Biochemist: The target is a GIY-YIG domain-containing protein from Desulfovibrionaceae: MTPDSWQVYLLECADGTLYCGITCDMERRLAQHNGAAPGGARYTRGRRPVRLLASRACSCKADALRLECAIKAKPRHAKITFLLEGEKKQC

The starting nanobody, numbered sequentially along its chain, is: ELQLVESGGGLVQAGGSLTVSCAASGRTSPNNALGWSRQAPGKERELVAGISSNSITNYADSVKGRFTISRDNAKNTLYLQMNSLKPEDTAMYYCAAGKVFVLGRRSLSTYDYWGQGTQVTVSG

Computed backbone of the complex, before any changes:
Amino acid sequence: MTPDSWQVYLLECADGTLYCGITCDMERRLAQHNGAAPGGARYTRGRRPVRLLASRACSCKADALRLECAIKAKPRHAKITFLLEGEKKQC
Amino acid sequence: ELQLVESGGGLVQAGGSLTVSCAASGRTSPNNALGWSRQAPGKERELVAGISSNSITNYADSVKGRFTISRDNAKNTLYLQMNSLKPEDTAMYYCAAGKVFVLGRRSLSTYDYWGQGTQVTVSG
Repeated sequence: MTPDSWQVYLLECADGTLYCGITCDMERRLAQHNGAAPGGARYTRGRRPVRLLASRACSCKADALRLECAIKAKPRHAKITFLLEGEKKQC
Repeated sequence: ELQLVESGGGLVQAGGSLTVSCAASGRTSPNNALGWSRQAPGKERELVAGISSNSITNYADSVKGRFTISRDNAKNTLYLQMNSLKPEDTAMYYCAAGKVFVLGRRSLSTYDYWGQGTQVTVSG
């Protein structure tokens, strides 16, 4: 993994809801969400286990943040499709 | 530019096993999603298996339980172990890489780079 290799991801939580985030280390972030490492999120803590549903590699953190924000604004049924299509802009 | 080269194809009897490999060079990334597709004569190319940057896998129903995808990021190499091979597994097998991984979803368009393929022929 390179230090500037960011990903936007969607998790499926145990209650069927989706969680959107970004990370530069997917393995560590999933461990955090599932409680195998410190630093998870309040939302996922009560909805474990979570699993990776989809992810997209981004060229930089700014693109990952912008895409995360856009995905969070979408209704549940559109989040995966929007992540798959993504934005083409690069840093 | 990312380049993918498959190897390990060949002729094998039904019920046999074979491992195909894909060597990645150029602009490699451990964050890439990787996968295998195949195209049999007269059929459309289909995704066979995919693997995320953190080794989460998916498989086509037709190969689940028989095929295993794995990756070795230190060697920039992707593998497909094929067991219990059937004549219908005969196809050209292609390695793929891209920015997107989706659990359970299958679309060739999610991959940005493809290799030239390696032929697997299952007789019997």

Structural biologist: All structures and binding outcomes here are computed predictions, not measurements.

Biochemist: With binder phenylalanine 101 to proline and arginine 105 to serine, does the candidate hold on as well as before?

Structural biologist: No, it is predicted to hold far less well. Phe101 originally rests against target Leu52 and pairs backbones with Ser55, while Arg105 meets target Leu84. The candidate has no reliable placement. Proline lacks an amide hydrogen and may break that pairing, though neither substitution is isolated.

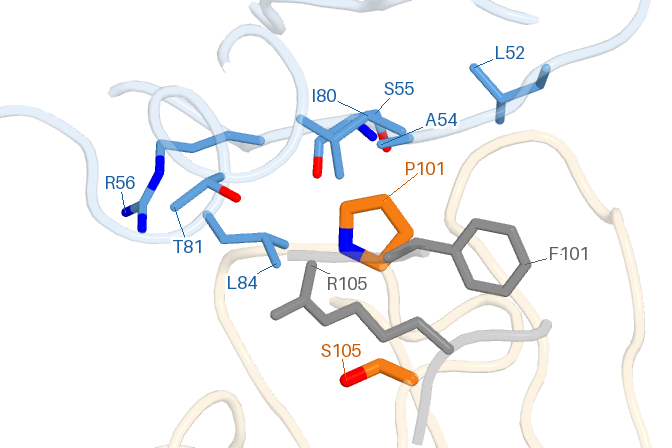
Phenylalanine 101 to proline and arginine 105 to serine, overlaid on the earlier pose near target Leu52, Ser55 and Leu84, with old side chains gray, new ones orange and target residues blue. Dashes in these pictures mark polar contacts in a single prediction; the text follows the consensus of the predictions, so the two can differ.

Biochemist: Consider serine 52 to glutamine, serine 53 to tyrosine and valine 100 to glutamate. Do they raise, lower or preserve binding?

Structural biologist: They lower predicted binding sharply, leaving no convincing complex. Binder Ser52 has no stable contact to lose, but Ser53 hydrogen-bonds to target Gln7 and Val100 lies against target Arg56. Added bulk or charge may disturb those fits.

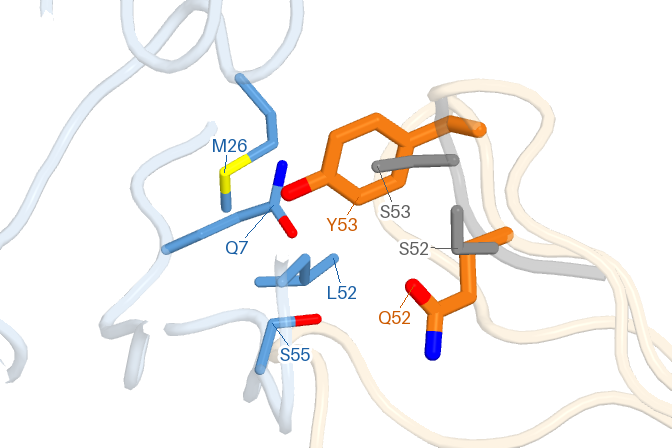
Serine 53 to tyrosine and serine 52 to glutamine, overlaid on the earlier pose near target Gln7 and Met26.

Biochemist: Would serine 53 to alanine with phenylalanine 101 to tyrosine loosen the grip?

Structural biologist: Yes, the modelled grip loosens, and the placement becomes uncertain. Alanine removes the hydroxyl available to target Gln7, while tyrosine adds one to a ring beside nonpolar target Leu52. Either could be responsible.

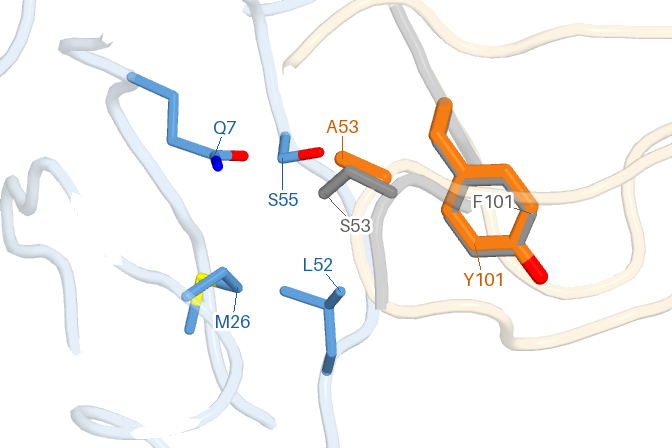
Phenylalanine 101 to tyrosine and serine 53 to alanine, near target Gln7 and Leu52.

Biochemist: Does asparagine 54 to isoleucine with valine 102 to isoleucine outperform the start?

Structural biologist: Yes, it is predicted to, and becomes the current lead. Ile54 keeps asparagine's contacts with target Met26 and Glu27 and adds Leu52. Ile102 keeps target Leu84 and adds Ile80. Together, the extra hydrophobic contacts probably outweigh the loss of Ser53's hydrogen bond to target Gln7.

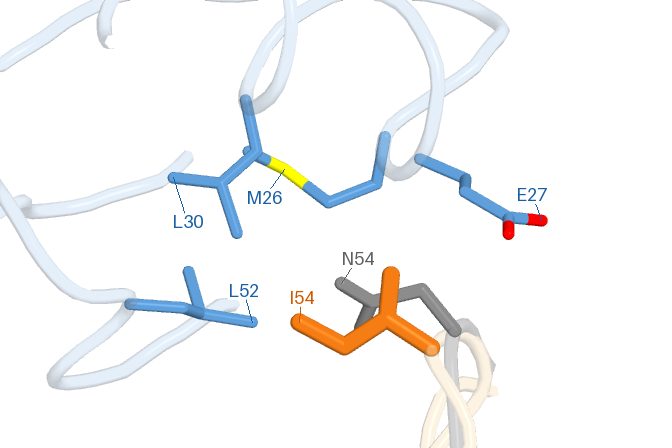
Asparagine 54 to isoleucine, near target Met26, Glu27 and Leu52.

Biochemist: Do phenylalanine 101 to tyrosine, isoleucine 102 to tyrosine and arginine 105 to phenylalanine cost us anything?

Structural biologist: Yes, much of the predicted binding, and no dependable pose remains. In the current lead, Phe101 meets target Leu52, Ile102 covers target Ile80 and Leu84, and Arg105 grazes that same Leu84. The new rings may not fit this surface.

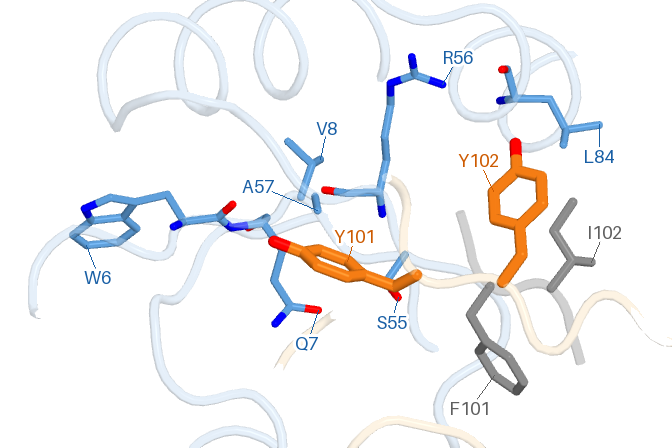
Phenylalanine 101 and isoleucine 102 each to tyrosine, overlaid on the earlier pose near target Ser55 and Leu84.

Biochemist: Would threonine 28 to isoleucine with lysine 99 to arginine make a stronger or weaker candidate?

Structural biologist: Neither, by prediction. Position 28 loses a faint contact with target Thr2, and binder Ser53 regains its bond to target Gln7. Arg99 approaches the similarly charged target Arg56 but keeps lysine's backbone bond and packing with Ala57, which may explain the tolerance.

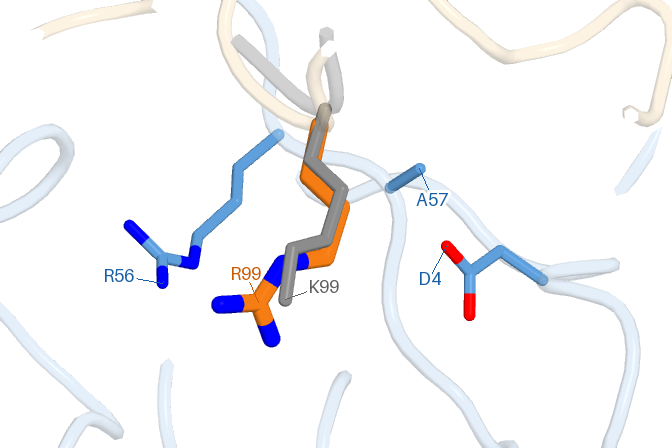
Lysine 99 to arginine, near target Arg56 and Ala57.

Biochemist: With phenylalanine 101 to asparagine alone, does the binder still hold on as well?

Structural biologist: No, its predicted hold is far weaker, with no trustworthy placement. Asparagine could still offer its backbone to target Ser55, so the ring's packing against target Leu52 is probably what is missed.

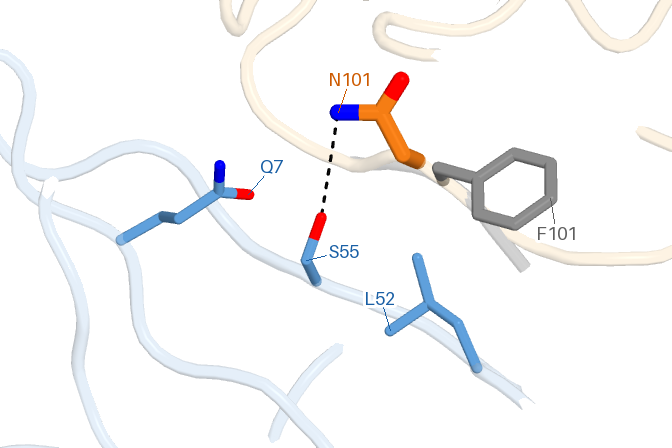
Phenylalanine 101 to asparagine, near target Leu52 and Ser55.

Biochemist: Consider asparagine 32 to threonine, leucine 103 to lysine and threonine 110 to tyrosine. What happens to binding?

Structural biologist: It is preserved in the prediction. Position 32 gives up target Gln7, Ser55 and Ala57. Lys103 trades packing against target Arg51 for a nearby like charge, but keeps its packing and backbone bond with Leu53. Tyr110 settles against target Leu84 and Ile102 gains target Ala54, perhaps compensating.

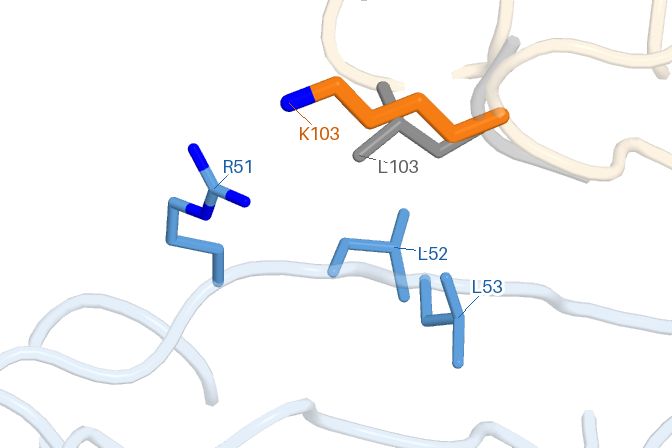
Leucine 103 to lysine, near target Arg51 and Leu53.

Biochemist: Would the binder lose grip with isoleucine 54 to phenylalanine?

Structural biologist: Yes, its computed grip loosens greatly. The ring keeps target Met26 and reaches Gln7, but abandons Glu27 and Leu52. Both side chains are hydrophobic, so shape seems to matter here.

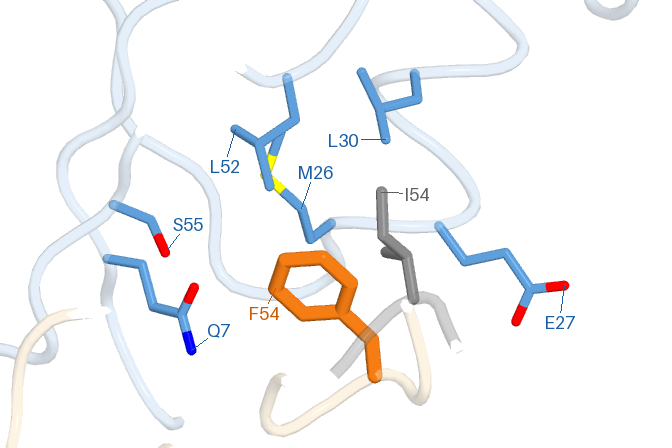
Isoleucine 54 to phenylalanine, near target Gln7, Met26 and Leu52.

Biochemist: Do serine 53 to glycine, isoleucine 54 to glutamate and lysine 99 to glycine outperform the current lead?

Structural biologist: No, the candidate is predicted to underperform badly and cannot be placed reliably. Glutamate would bring negative charge where isoleucine meets target Met26, Glu27 and Leu52. The glycines may also slacken the loops, including the stretch bonded to target Ala57.

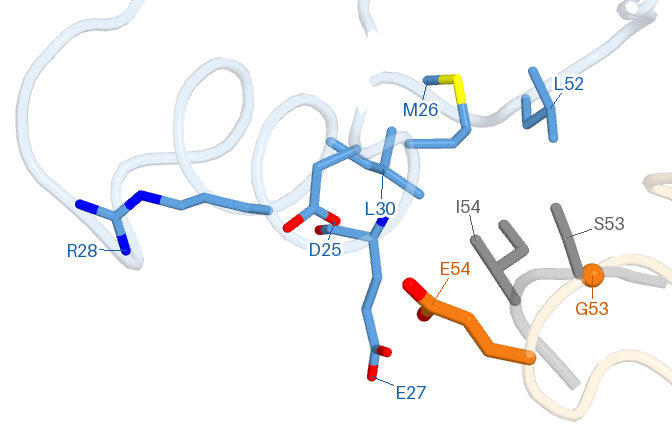
Isoleucine 54 to glutamate and serine 53 to glycine, overlaid on the earlier pose near target Met26 and Glu27.

Biochemist: Does threonine 110 to leucine cost any binding?

Structural biologist: No, it gains predicted binding and is carried into the current lead. Both residues only brush target Leu84. Leucine may suit that nonpolar neighbor better, but the contacts don't explain the gain.

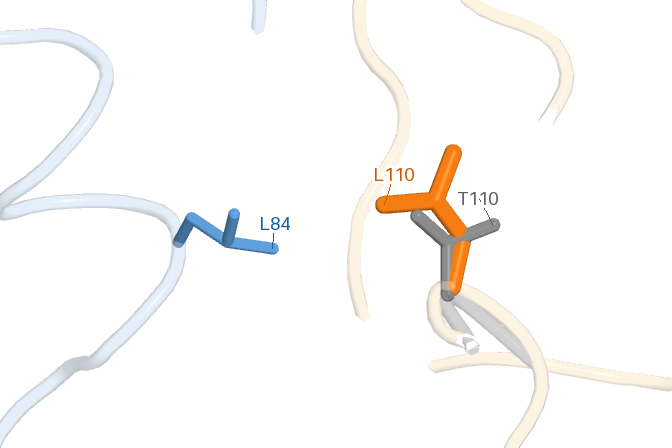
Threonine 110 to leucine, near target Leu84.

Biochemist: Would proline 30 to lysine give a stronger or weaker binder?

Structural biologist: Neither, as modelled. Light contact shifts from target Ser5 and Ala57 to Cys24. Binder Asn31 gains hydrogen bonds to target Ser5, Trp6 and Gln7, while binder Asn32 loses its bonds and packing, apparently an even trade.

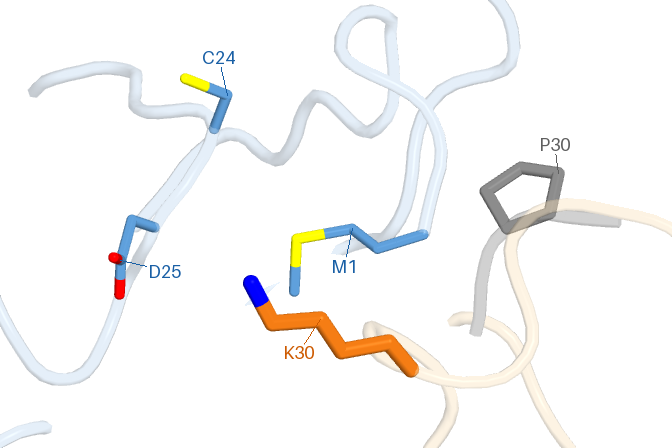
Proline 30 to lysine, with the old binder overlaid on the new pose, near target Cys24 and Asp25.

Biochemist: With asparagine 32 to tyrosine and leucine 103 to tryptophan, does it hold on as before?

Structural biologist: Yes, just as well in the prediction. Trp103 retains leucine's contacts with target Arg51 and Leu53, backbone bond included. Tyr32 keeps target Ala57 but drops the bonds to Gln7 and Ser55, while binder Asn31 picks up bonds to target Ser5 and Gln7.

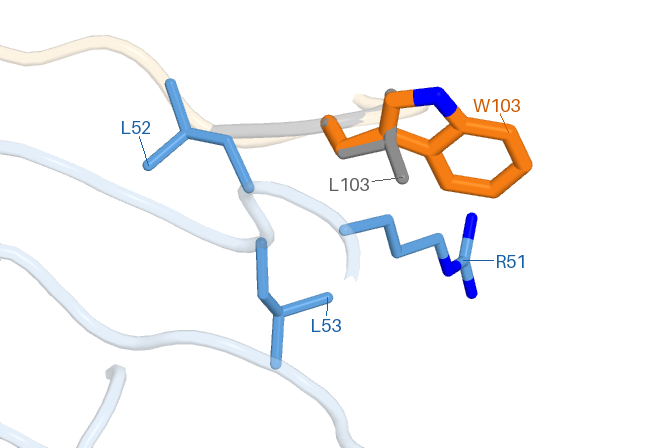
Leucine 103 to tryptophan, near target Arg51 and Leu53.

Biochemist: Consider asparagine 31 to glutamate with isoleucine 54 to arginine. Does binding rise, fall or hold?

Structural biologist: Predicted binding falls steeply, and no clear pose emerges. Asn31 has no consistent contact in the current lead, so I suspect the long, charged arginine, which replaces isoleucine's fit against target Met26, Glu27 and Leu52. The glutamate may contribute too.

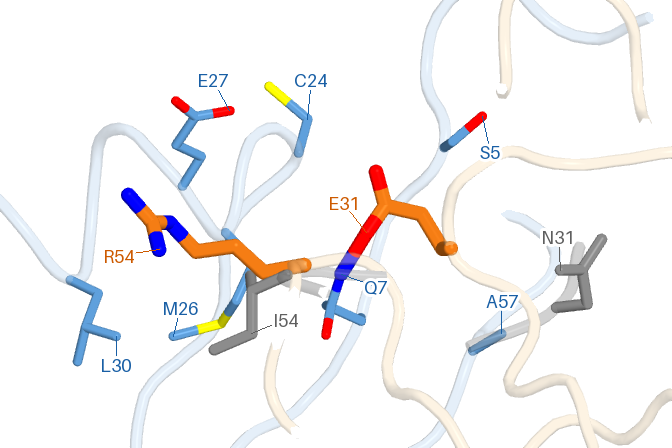
Isoleucine 54 to arginine and asparagine 31 to glutamate, near target Gln7, Met26 and Glu27.

Biochemist: Would proline 30 to leucine, asparagine 32 to leucine and serine 53 to threonine loosen the grip?

Structural biologist: No, the predicted grip tightens, and all three enter the current lead. Leu30 sits more firmly against target Ser5, and Thr53 adds glancing contacts with target Glu27 and Leu52. Leu32 forfeits the bonds to target Gln7 and Ser55, but binder Asn31 now nestles against target Ser5 and Ala57 and bonds to the Trp6 backbone. The loop may seat better overall, though no single substitution can take the credit.

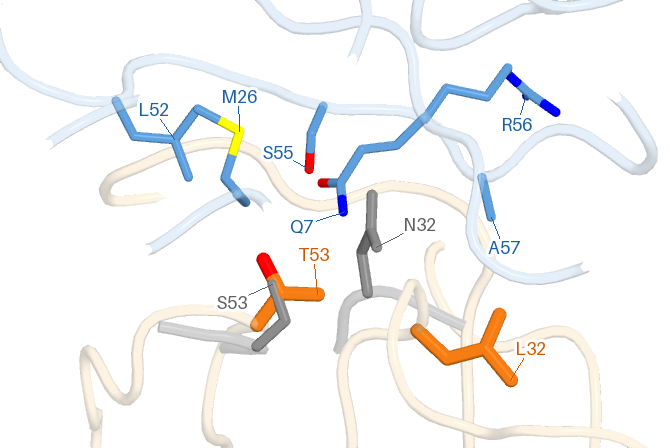
Asparagine 32 to leucine and serine 53 to threonine, near target Gln7, Met26 and Ala57.

Biochemist: Does asparagine 31 to aspartate outperform the current lead?

Structural biologist: No, it underperforms in the prediction. Packing against target Ser5, Gln7 and Ala57 survives, but hydrogen bonds to the backbone of Asp4, Trp6 and Cys58 vanish. Aspartate has a similar shape but lacks the amide donor, which is the likely reason.

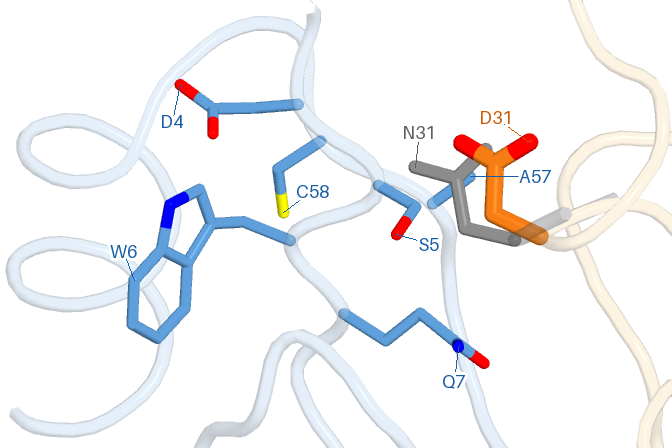
Asparagine 31 to aspartate, near target Asp4, Trp6 and Cys58.

Biochemist: Does leucine 30 to lysine cost us anything?

Structural biologist: No, predicted binding holds. The side chain moves from target Ser5 to Asp25, so this position seems able to use either neighbor. The current lead keeps leucine.

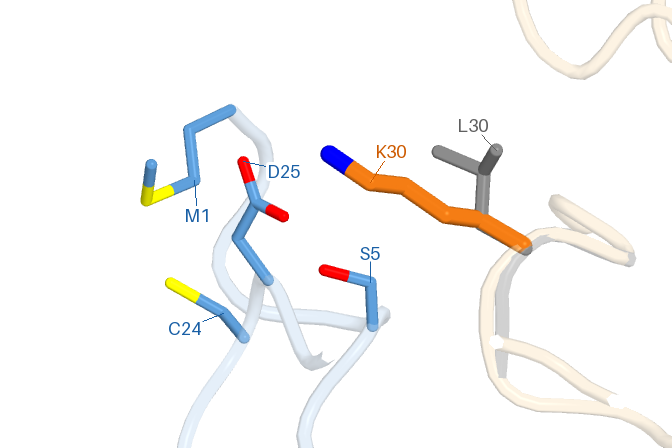
Leucine 30 to lysine, near target Ser5 and Asp25.

Biochemist: Would binder arginine 27 to valine, serine 55 to aspartate and leucine 103 to glycine make a stronger or weaker candidate?

Structural biologist: Much weaker, the prediction suggests. Gly103 keeps the backbone bond to target Leu53 but loses the packing there and against Arg51. Val27 loses the bond to target Asp4, Asp55 no longer grazes target Glu27, and binder Asn31 lets go of target Trp6 and Ala57. Any of these could contribute.

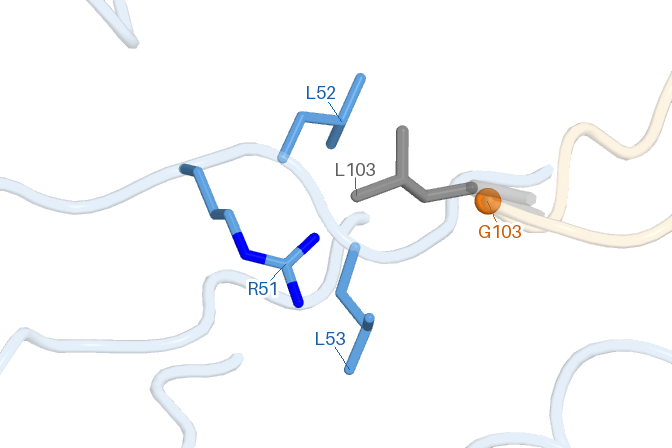
Leucine 103 to glycine, near target Arg51 and Leu53.

Biochemist: With isoleucine 54 to glycine and lysine 99 to aspartate, does it still hold on as well?

Structural biologist: No, its modelled hold is far poorer. Gly54 loses target Leu52 and only skims Met26 and Glu27. Asp99 keeps the backbone bond and packing with target Ala57, which points toward the missing isoleucine without excluding a charge effect.

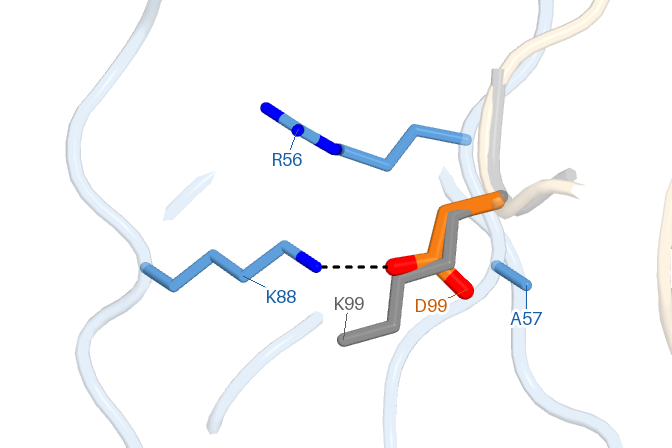
Lysine 99 to aspartate, near target Arg56 and Ala57.

Biochemist: Which design comes out best overall?

Structural biologist: The one carrying Leu30, Leu32, Thr53, Ile54, Ile102 and Leu110, predicted to bind far better than the start: ELQLVESGGGLVQAGGSLTVSCAASGRTSLNLALGWSRQAPGKERELVAGISTISITNYADSVKGRFTISRDNAKNTLYLQMNSLKPEDTAMYYCAAGKVFILGRRSLSLYDYWGQGTQVTVSG

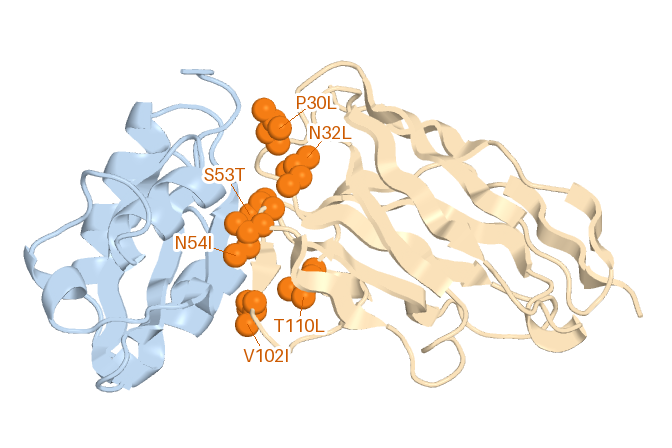
The final complex, with the target pale blue, the binder pale orange and side chains that differ from the start as orange spheres.

Biochemist: What does this target want from a binder?

Structural biologist: The predictions favor a CDR3 loop whose backbone at 99, 101 and 103 pairs with the target strand at Ala57, Ser55 and Leu53. Around that pairing, they favor phenylalanine at 101, aliphatic residues at 100 and 102 against the target helix bearing Leu84, and leucine at 110. In the other loops, they favor isoleucine at 54 against target Met26, Glu27 and Leu52, and asparagine at 31 to bond with the target backbone.

Binder positions 30 and 32 accept variety, and 103 accepts large side chains. The substitutions to avoid are asparagine at 101, phenylalanine at 54 and aspartate at 31. Proline or tyrosine at 101, charge or glycine at 54, and glycine at 103 also look unfavorable, though they appear only alongside other substitutions.